The site on this DUF5675 domain-containing protein poses a mixed chemical problem: aromatic and aliphatic side chains lie among acidic and basic ones, so a binder must cover greasy surface while accommodating charge. The binder here is a 64-residue miniprotein with two helices.

Target sequence: MSSNPIVYLDRYPSTDQGTLGRLTLPNGVELATIELPDRDNKPRVSRILAGRYRCTKWSSKKFGNVWILHDTKGRSYILIHKGNVAGDTALGFKTHSAGCILVGLKAGLIWGQLAVTNSGSALRKCHEALDEYDEFYIQIEDF

Starting binder: QEAASARTEHLAAEFLREYEKLLKRALRRHREKNPNNRRRRTMARRMREDYREMRREYRRLRRQ

Folding the sequences together gives this model.
Amino acid sequence: MSSNPIVYLDRYPSTDQGTLGRLTLPNGVELATIELPDRDNKPRVSRILAGRYRCTKWSSKKFGNVWILHDTKGRSYILIHKGNVAGDTALGFKTHSAGCILVGLKAGLIWGQLAVTNSGSALRKCHEALDEYDEFYIQIEDF
Amino acid sequence: QEAASARTEHLAAEFLREYEKLLKRALRRHREKNPNNRRRRTMARRMREDYREMRREYRRLRRQ
């Protein structure tokens, strides 16, 4: 009997500079995350809907070896990858995300803007905890 | 350069003031909704820690 682990993403309240969160990996390691603000699931400007999503390995030239979330209603190519900021660009904030979940070691400020830091190190911790699984689930919960 | 640094400090200060208000309201609502949920209490603690870390970052930006 194989069981797929569950990665937990607990969101903080949404802000115009992004949505911080806490990612708990199957090995007990806890990371910070940042996603776009809540904009009602609108493509490229909003975080995705809360819920449970199947995740599998995904590779791209831009992001390397990462993970893709499946069955993201109204959205496509939602990845877990490196990046620091996910602000509302219509309000003049910077973003590295068009809907993806960005990982970091901790929350912080970059350019005076809400951010996660040490994203490369955080991604390595994701690989350490997740690479042994062909499939896992992410449970995303709103605050 | 000095203008960019001053703008960065201003943005950080403004965000921190608004974030503190947001956290207070959100944590109150969370407590009312989930009063004995240990996972949510741990999350409330982490949110405060993150806020304190961002305040330390702000102090570094001021160079004081």
């Amino acid at each position: 009997m194989s069981s797929n682990p569950i990665v937990y993403l607990d969101r903080y309240p949404s802000t115009d500079q992004g949505t911080l969160g806490r990612l708990t990996l199957p090995n007990g390691v806890e990371l910070a995350t940042i996603e776009l603000p809540d904009r009602d699931n609108k493509p490229r400007v909003s975080r995705i809907l809360a819920g449970r999503y199947r995740c599998t390995k995904w590779s791209s030239k831009k992001f390397g070896n990462v993970w893709i979330l499946h069955d993201t209603k109204g959205r496509s190519y939602i990845l877990i990858h490196k990046g620091n900021v996910a602000g509302d660009t219509a309000l003049g904030f910077k973003t590295h995300s068009a809907g993806c979940i960005l990982v970091g070691l901790k929350a912080g400020l970059i350019w005076g803007q809400l951010a996660v830091t040490n994203s490369g190190s955080a991604l390595r911790k994701c690989h350490e905890a997740l690479d042994e699984y062909d499939e896992f689930y992410i449970q995303i919960e709103d605050f | 350069q000095e203008a960019a640094s001053a703008r960065t400090e201003h943005l950080a200060a403004e965000f921190l003031r608004e974030y503190e208000k947001l956290l207070k309201r959100a944590l109150r609502r969370h407590r009312e909704k989930n009063p004995n949920n240990r996972r949510r209490r741990t999350m409330a603690r982490r949110m405060r820690e993150d806020y304190r870390e961002m305040r330390r970052e702000y102090r570094r930006l001021r160079r004081q």

All structures and binding outcomes here come from computation, not measurement. Each trial mutates the parent, meaning the best binder so far, which begins as the starting sequence.

## Position 58

What happens to predicted binding with Tyr58→Phe, at a second-helix tyrosine that only grazes the target's Leu109? It gets weaker. The phenylalanine makes no lasting contact, and the binder's Tyr19 and His30 lose the target's Thr15 and Phe143. Removing the hydroxyl may subtly shift the helices.

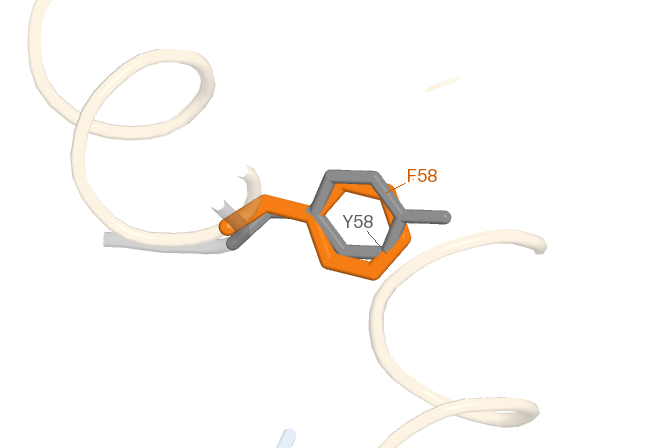
Tyr58→Phe, with the old side chain gray and the new one orange; target residues, blue in these close-ups, are too distant to appear here. Throughout, dashed lines are the polar contacts of just the one model drawn; the description keeps to bonds found in a majority of the models.

## Positions 15 and 26

How does Phe15→Gln/Ala26→Val compare with the parent, whose first helix sets Phe15 against the target's Thr15, Gln17 and Leu114, and Ala26 against its Phe143? It is predicted to bind far more weakly, and no reliable complex emerges. Losing the ring's broad nonpolar face is a plausible cause, though the branched valine could contribute.

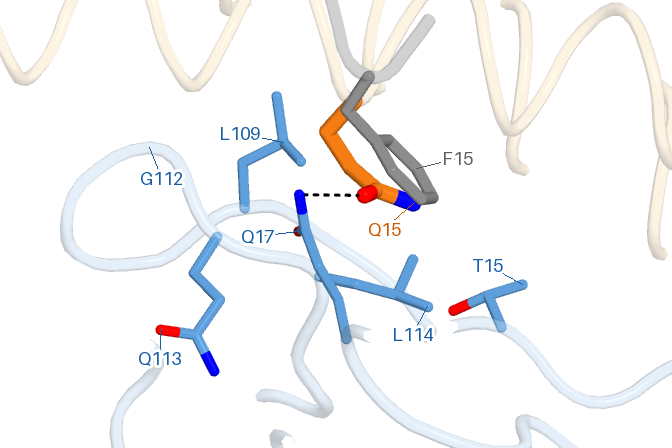
Phe15→Gln among the target's Thr15, Gln17 and Leu114.

## Positions 22 and 50

Is Leu22→Phe/Asp50→Glu expected to enhance affinity, reduce it or leave it alone, given that Leu22 rests on the target's Pro13, while Asp50 hydrogen-bonds to its Tyr12 and touches Ala107? It reduces it sharply, leaving the binder's placement uncertain. Both replacements are larger, so either might spoil a close fit.

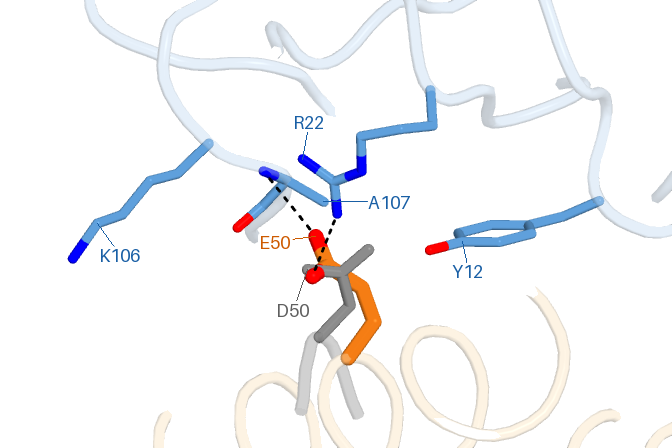
Asp50→Glu near the target's Tyr12, Arg22, Lys106 and Ala107.

## Positions 26 and 46

Does Ala26→Phe/Arg46→Gln strengthen or weaken the modelled grip, when Ala26 meets the target's Phe143 and Arg46 pairs with its Glu30 while lying against the like-charged Arg22? It weakens it. Both new side chains still reach Phe143 and Arg22 respectively, but the salt bridge goes, as do contacts from the binder's Tyr19 and Met47. Either added bulk or lost charge could be responsible.

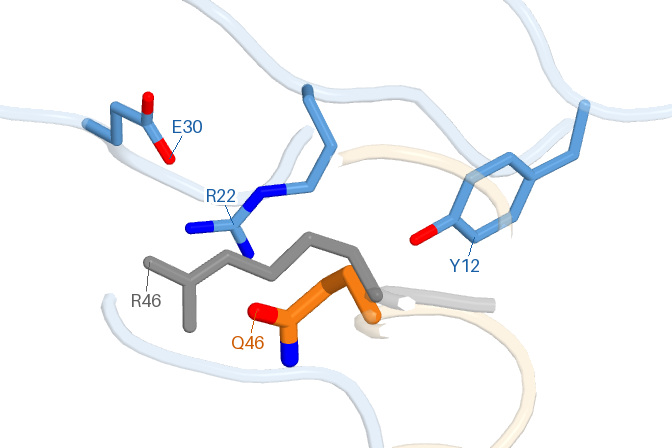
Arg46→Gln beside the target's Tyr12, Arg22 and Glu30.

## Positions 54 and 58

Is predicted binding up, down or flat after Met54→Phe/Tyr58→Val, where Met54 lies across the target's Gly108, Leu109 and Leu114, and Tyr58 brushes Leu109? Far down, with no dependable binding arrangement. A rigid ring may not fit where methionine bends, although losing the tyrosine may also matter.

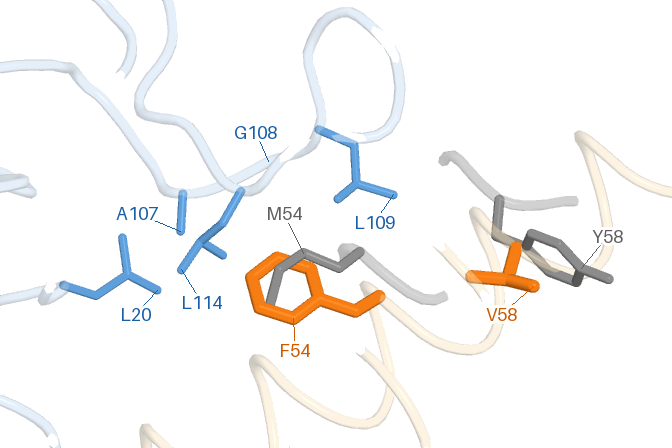
Met54→Phe/Tyr58→Val by the target's Gly108, Leu109 and Leu114.

## Positions 15 and 54

What verdict does Phe15→Tyr/Met54→Gln earn, changing two residues that both touch the target's Leu114? Strongly unfavourable: predicted binding falls, and the binder finds no trustworthy position. Both mutations bring polar groups to a greasy patch, where shedding water is probably costly.

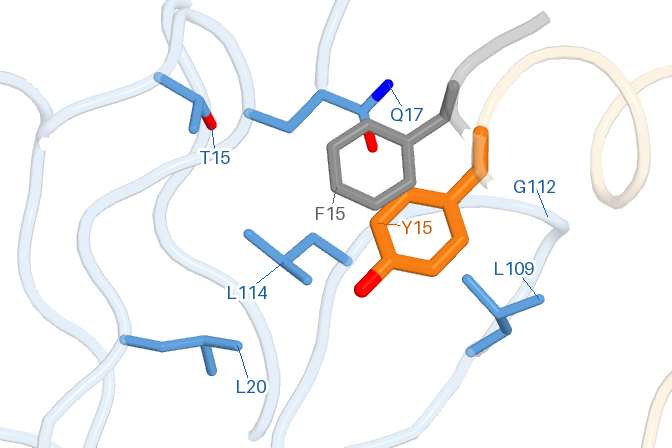
Phe15→Tyr near the target's Thr15, Gln17, Leu109 and Leu114.

## Position 6

What happens if we choose Ala6→Gln, at a first-helix position with no lasting target contact? Predicted binding is roughly unchanged. The glutamine also stays clear, and the binder's Thr8 leaves the target's Trp111 at no apparent cost.

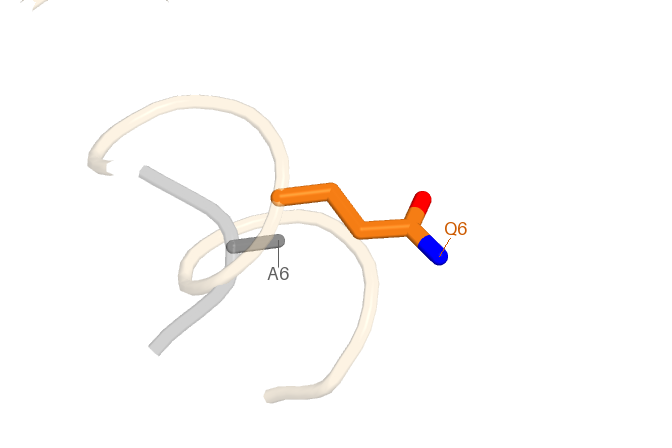
Ala6→Gln, with no target residue near enough to draw.

## Positions 19 and 54

How does Tyr19→His/Met54→Leu bind relative to the parent, where Tyr19 leans on the target's Thr15 and Met54 covers its Gly108, Leu109 and Leu114? Much more weakly, the prediction says. Leucine keeps those neighbours, but histidine only skims Thr15, and the binder's Leu22 and Met43 lose the target's Pro13 and Asp10. The smaller ring or the branched leucine may unsettle the whole interface.

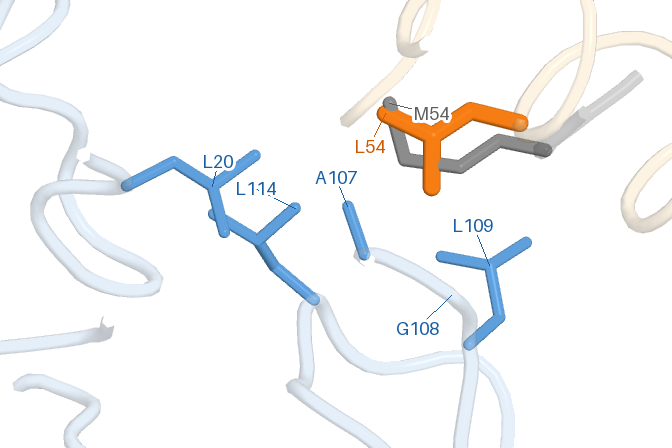
Met54→Leu against the target's Gly108, Leu109 and Leu114.

## Position 9

How should we classify Glu9→Arg, a charge reversal at a first-helix residue that has no steady partner on the target? As affinity-enhancing in the model, so it is carried forward. The arginine has no partner either, but the binder's Leu23 and Leu27 now reach the target's Pro13 and Phe143, while its Met47 leaves Pro13. The effect seems indirect, perhaps a reseating of the first helix.

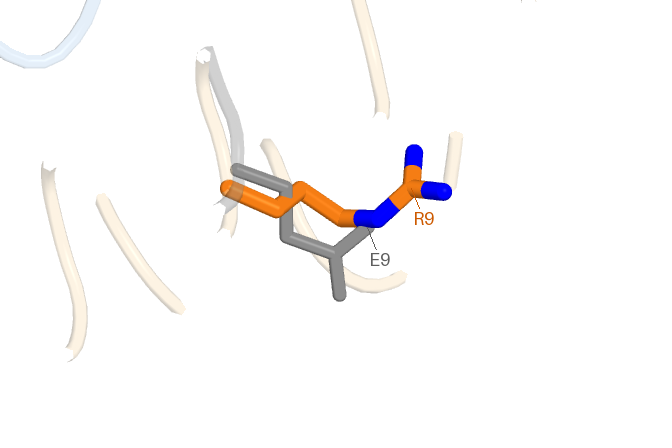
Glu9→Arg, with no target residue within drawing range.

## Positions 1 and 57

Does Gln1→Met/Glu57→Met tighten or loosen the grip, with Gln1 free of the target and Glu57 against its Leu109? It tightens the predicted grip, and both mutations join Arg9 in the parent. Met1 stays free, Met57 settles on the target's Gly108, and the binder's Glu49 gains a salt bridge to the target's Arg22, while Thr8 loses its contact. Replacing a charge beside nonpolar surface plausibly helps, but neither mutation is tested alone.

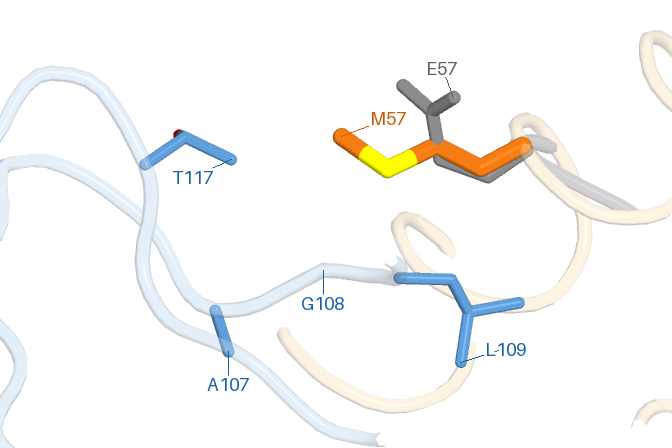
Glu57→Met near the target's Ala107, Gly108, Leu109 and Thr117.

## Position 22

Up, down or flat: where does computed binding go after Leu22→Arg, at the leucine covering the target's Pro13? Steeply down. Arginine still touches the proline, but the binder's Tyr19, Leu23 and Arg46 lose their links to the target's Leu20, Pro13 and Asp10, though Thr8 regains contact. A long, charged side chain probably suits this nonpolar ring poorly.

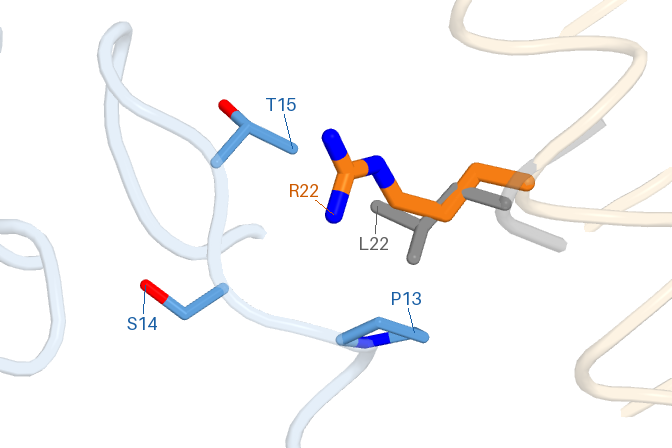
Leu22→Arg beside the target's Pro13, Ser14 and Thr15.

## Positions 6 and 30

What is the verdict on Ala6→Gln/His30→Ile, with Ala6 off the interface and His30 against the target's Phe143? Unfavourable, as predicted binding declines. Gln6 stays clear and Ile30 keeps Phe143, yet the binder's Tyr19 and Leu23 lose their packing while Thr8 returns to the target. Gln6 was harmless in an earlier parent, which casts suspicion on isoleucine without isolating it.

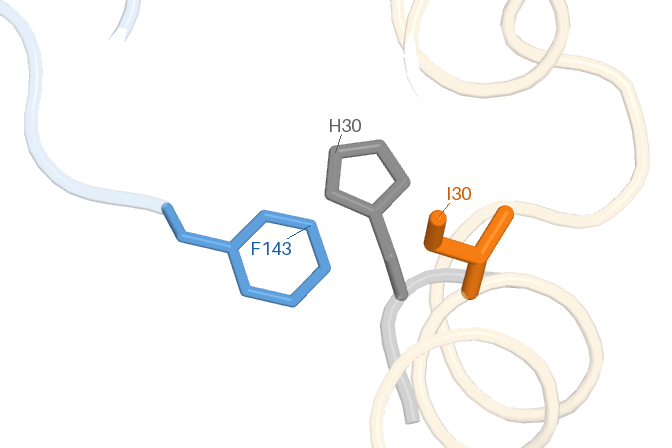
His30→Ile next to the target's Phe143.

## Positions 30 and 46

What comes of His30→Ile/Arg46→Ala, when His30 touches the target's Phe143, and Arg46 bridges to its Asp10 and Glu30, hydrogen-bonds to the Tyr12 backbone and crowds Arg22? Predicted binding hardly moves. Ile30 keeps Phe143, and Ala46 retains only the target's Arg22. Elsewhere the binder's Thr8, Arg29 and Arg39 gain contacts, while its Phe15, Tyr19 and Leu23 lose some. Relief from like-charge repulsion may offset the lost salt bridges, so Arg46 appears less essential than its contacts suggest.

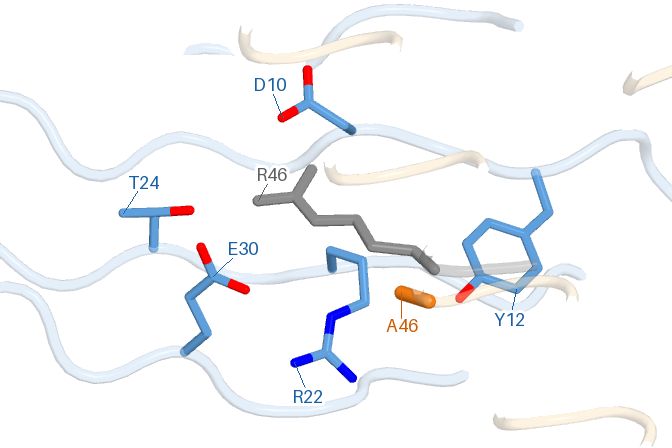
Arg46→Ala among the target's Asp10, Tyr12, Arg22 and Glu30.

## Position 39

How does Arg39→Thr compare with the parent, whose Arg39 reaches from the second helix to form a salt bridge with the target's Asp10? Its predicted binding is far weaker, with no convincing docked structure. Short, neutral threonine presumably cannot replace a long positive side chain in this acidic corner.

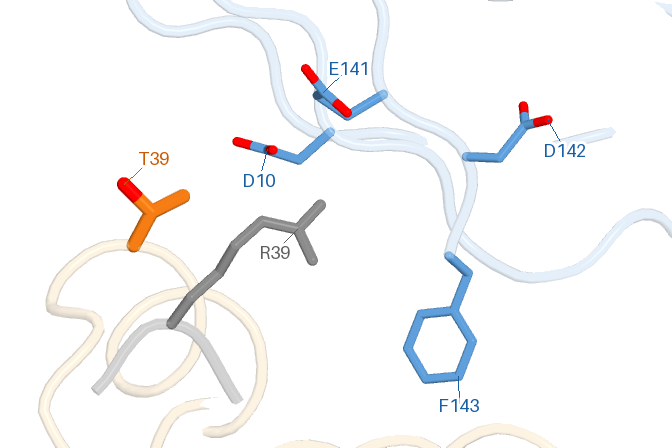
Arg39→Thr near the target's Asp10, Glu141, Asp142 and Phe143.

## Position 10

Is His10→Ala, at a first-helix residue that does not engage the target, enhancing, reducing or neutral for predicted affinity? Neutral, and the parent stays. Alanine makes no contact either, consistent with a position outside the interface.

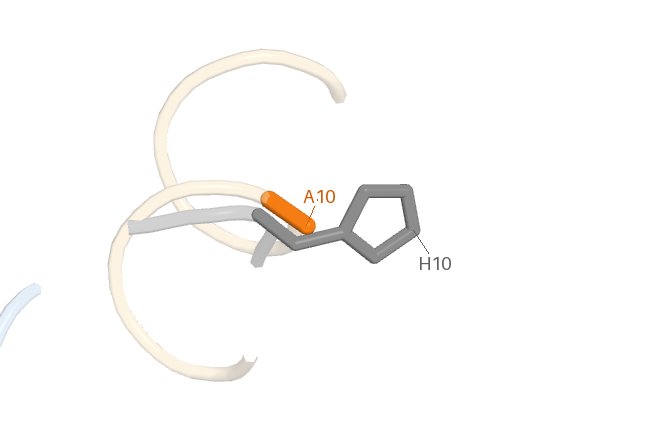
His10→Ala, with no target residue close enough to show.

## Positions 22 and 42

Does Leu22→Arg/Thr42→Arg help or harm the modelled grip, given that Leu22 sits on the target's Pro13 and Thr42 has no steady contact? It harms it greatly. The binder's Arg22 now hydrogen-bonds to the target's Ser14 backbone and touches Thr15, while Arg42 finds no partner. The binder's Tyr19, Leu23 and Arg46 lose the same contacts as with Leu22→Arg alone, suggesting that a hydrogen bond cannot repay the disturbed packing.

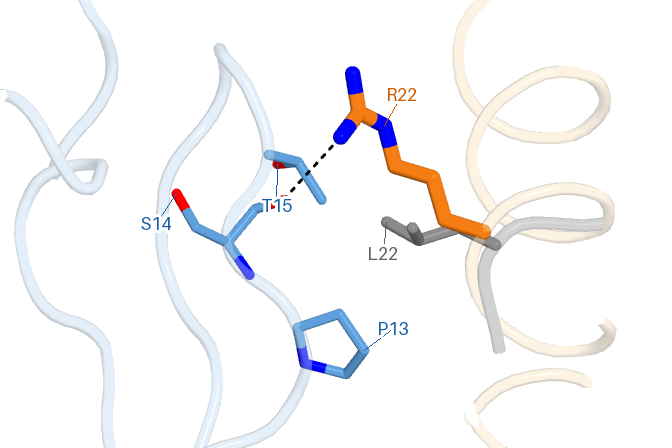
Leu22→Arg by the target's Pro13, Ser14 and Thr15.

## Position 49

Does predicted binding rise, fall or stay flat with Glu49→Asp, which shortens the acid paired with the target's Arg22? It stays flat, so Glu49 remains. Aspartate loses the salt bridge, and the binder's Thr8 regains the target's Trp111. The bridge may be worth little because water competes for both charges.

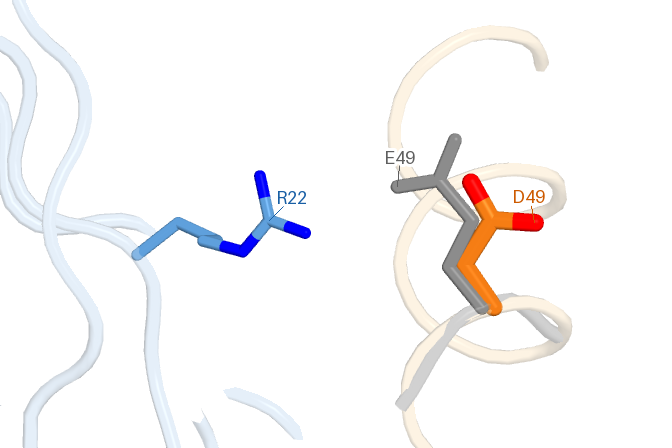
Glu49→Asp and the target's Arg22.

## Position 43

What verdict fits Met43→Phe, where the second-helix methionine nestles against the target's Asp10, Tyr12 and Phe143? Unfavourable, with predicted binding down. The ring keeps those neighbours and adds the target's Arg22, and the binder's Ala26 and Arg46 gain packing. However, its Leu27 leaves the target's Phe143 and its Glu49 loses the salt bridge, so the rigid ring may be displacing useful contacts.

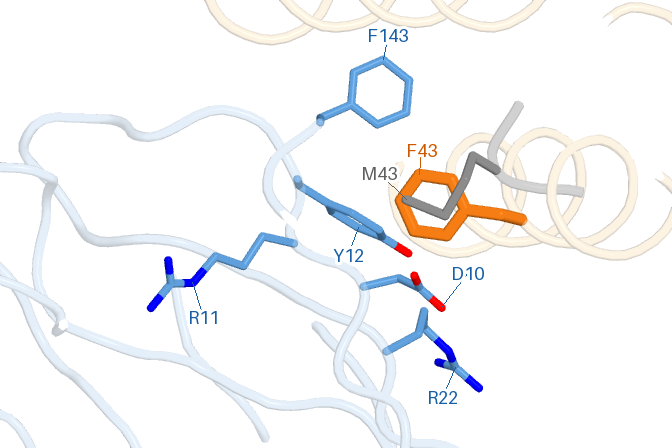
Met43→Phe among the target's Asp10, Tyr12, Arg22 and Phe143.

## What the target asks for

The best design carries Gln1→Met/Glu9→Arg/Glu57→Met. It is predicted to bind far better than the start, with a confidently modelled interface.

Final binder: MEAASARTRHLAAEFLREYEKLLKRALRRHREKNPNNRRRRTMARRMREDYREMRRMYRRLRRQ

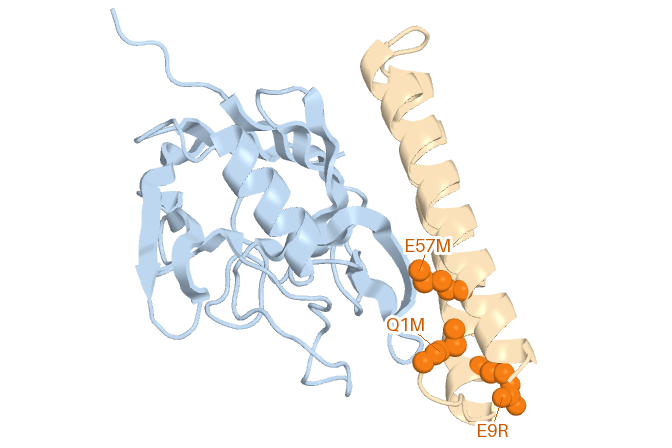
The final complex, with the target pale blue, the binder pale orange and the side chains that differ from the start as orange spheres.

The predictions favor a largely nonpolar face with a well-placed positive charge. The binder's Phe15 and Met54 cover the patch around the target's Leu114, with Met57 alongside on Gly108. Its Tyr19 lies on the target's Thr15 and Leu20, its Leu22 and Leu23 on Pro13, and its flexible Met43 and Met47 on Tyr12 and Phe143. The binder's Ala26, Leu27 and His30 also meet that phenylalanine.

Among the binder's polar residues, the clearest case is for Arg39, paired with the target's Asp10. Asp50, hydrogen-bonded to the target's Tyr12, is worth keeping on less direct evidence, whereas the salt bridges from binder positions 46 and 49 look negotiable. Arg9 and Tyr58 are favored despite little or no target contact.

The predictions argue against arginine at binder position 22, threonine at 39, and phenylalanine at 43 or 58. Polar replacements at 15 and any replacement at 54 also look risky, though these were tried only alongside other mutations.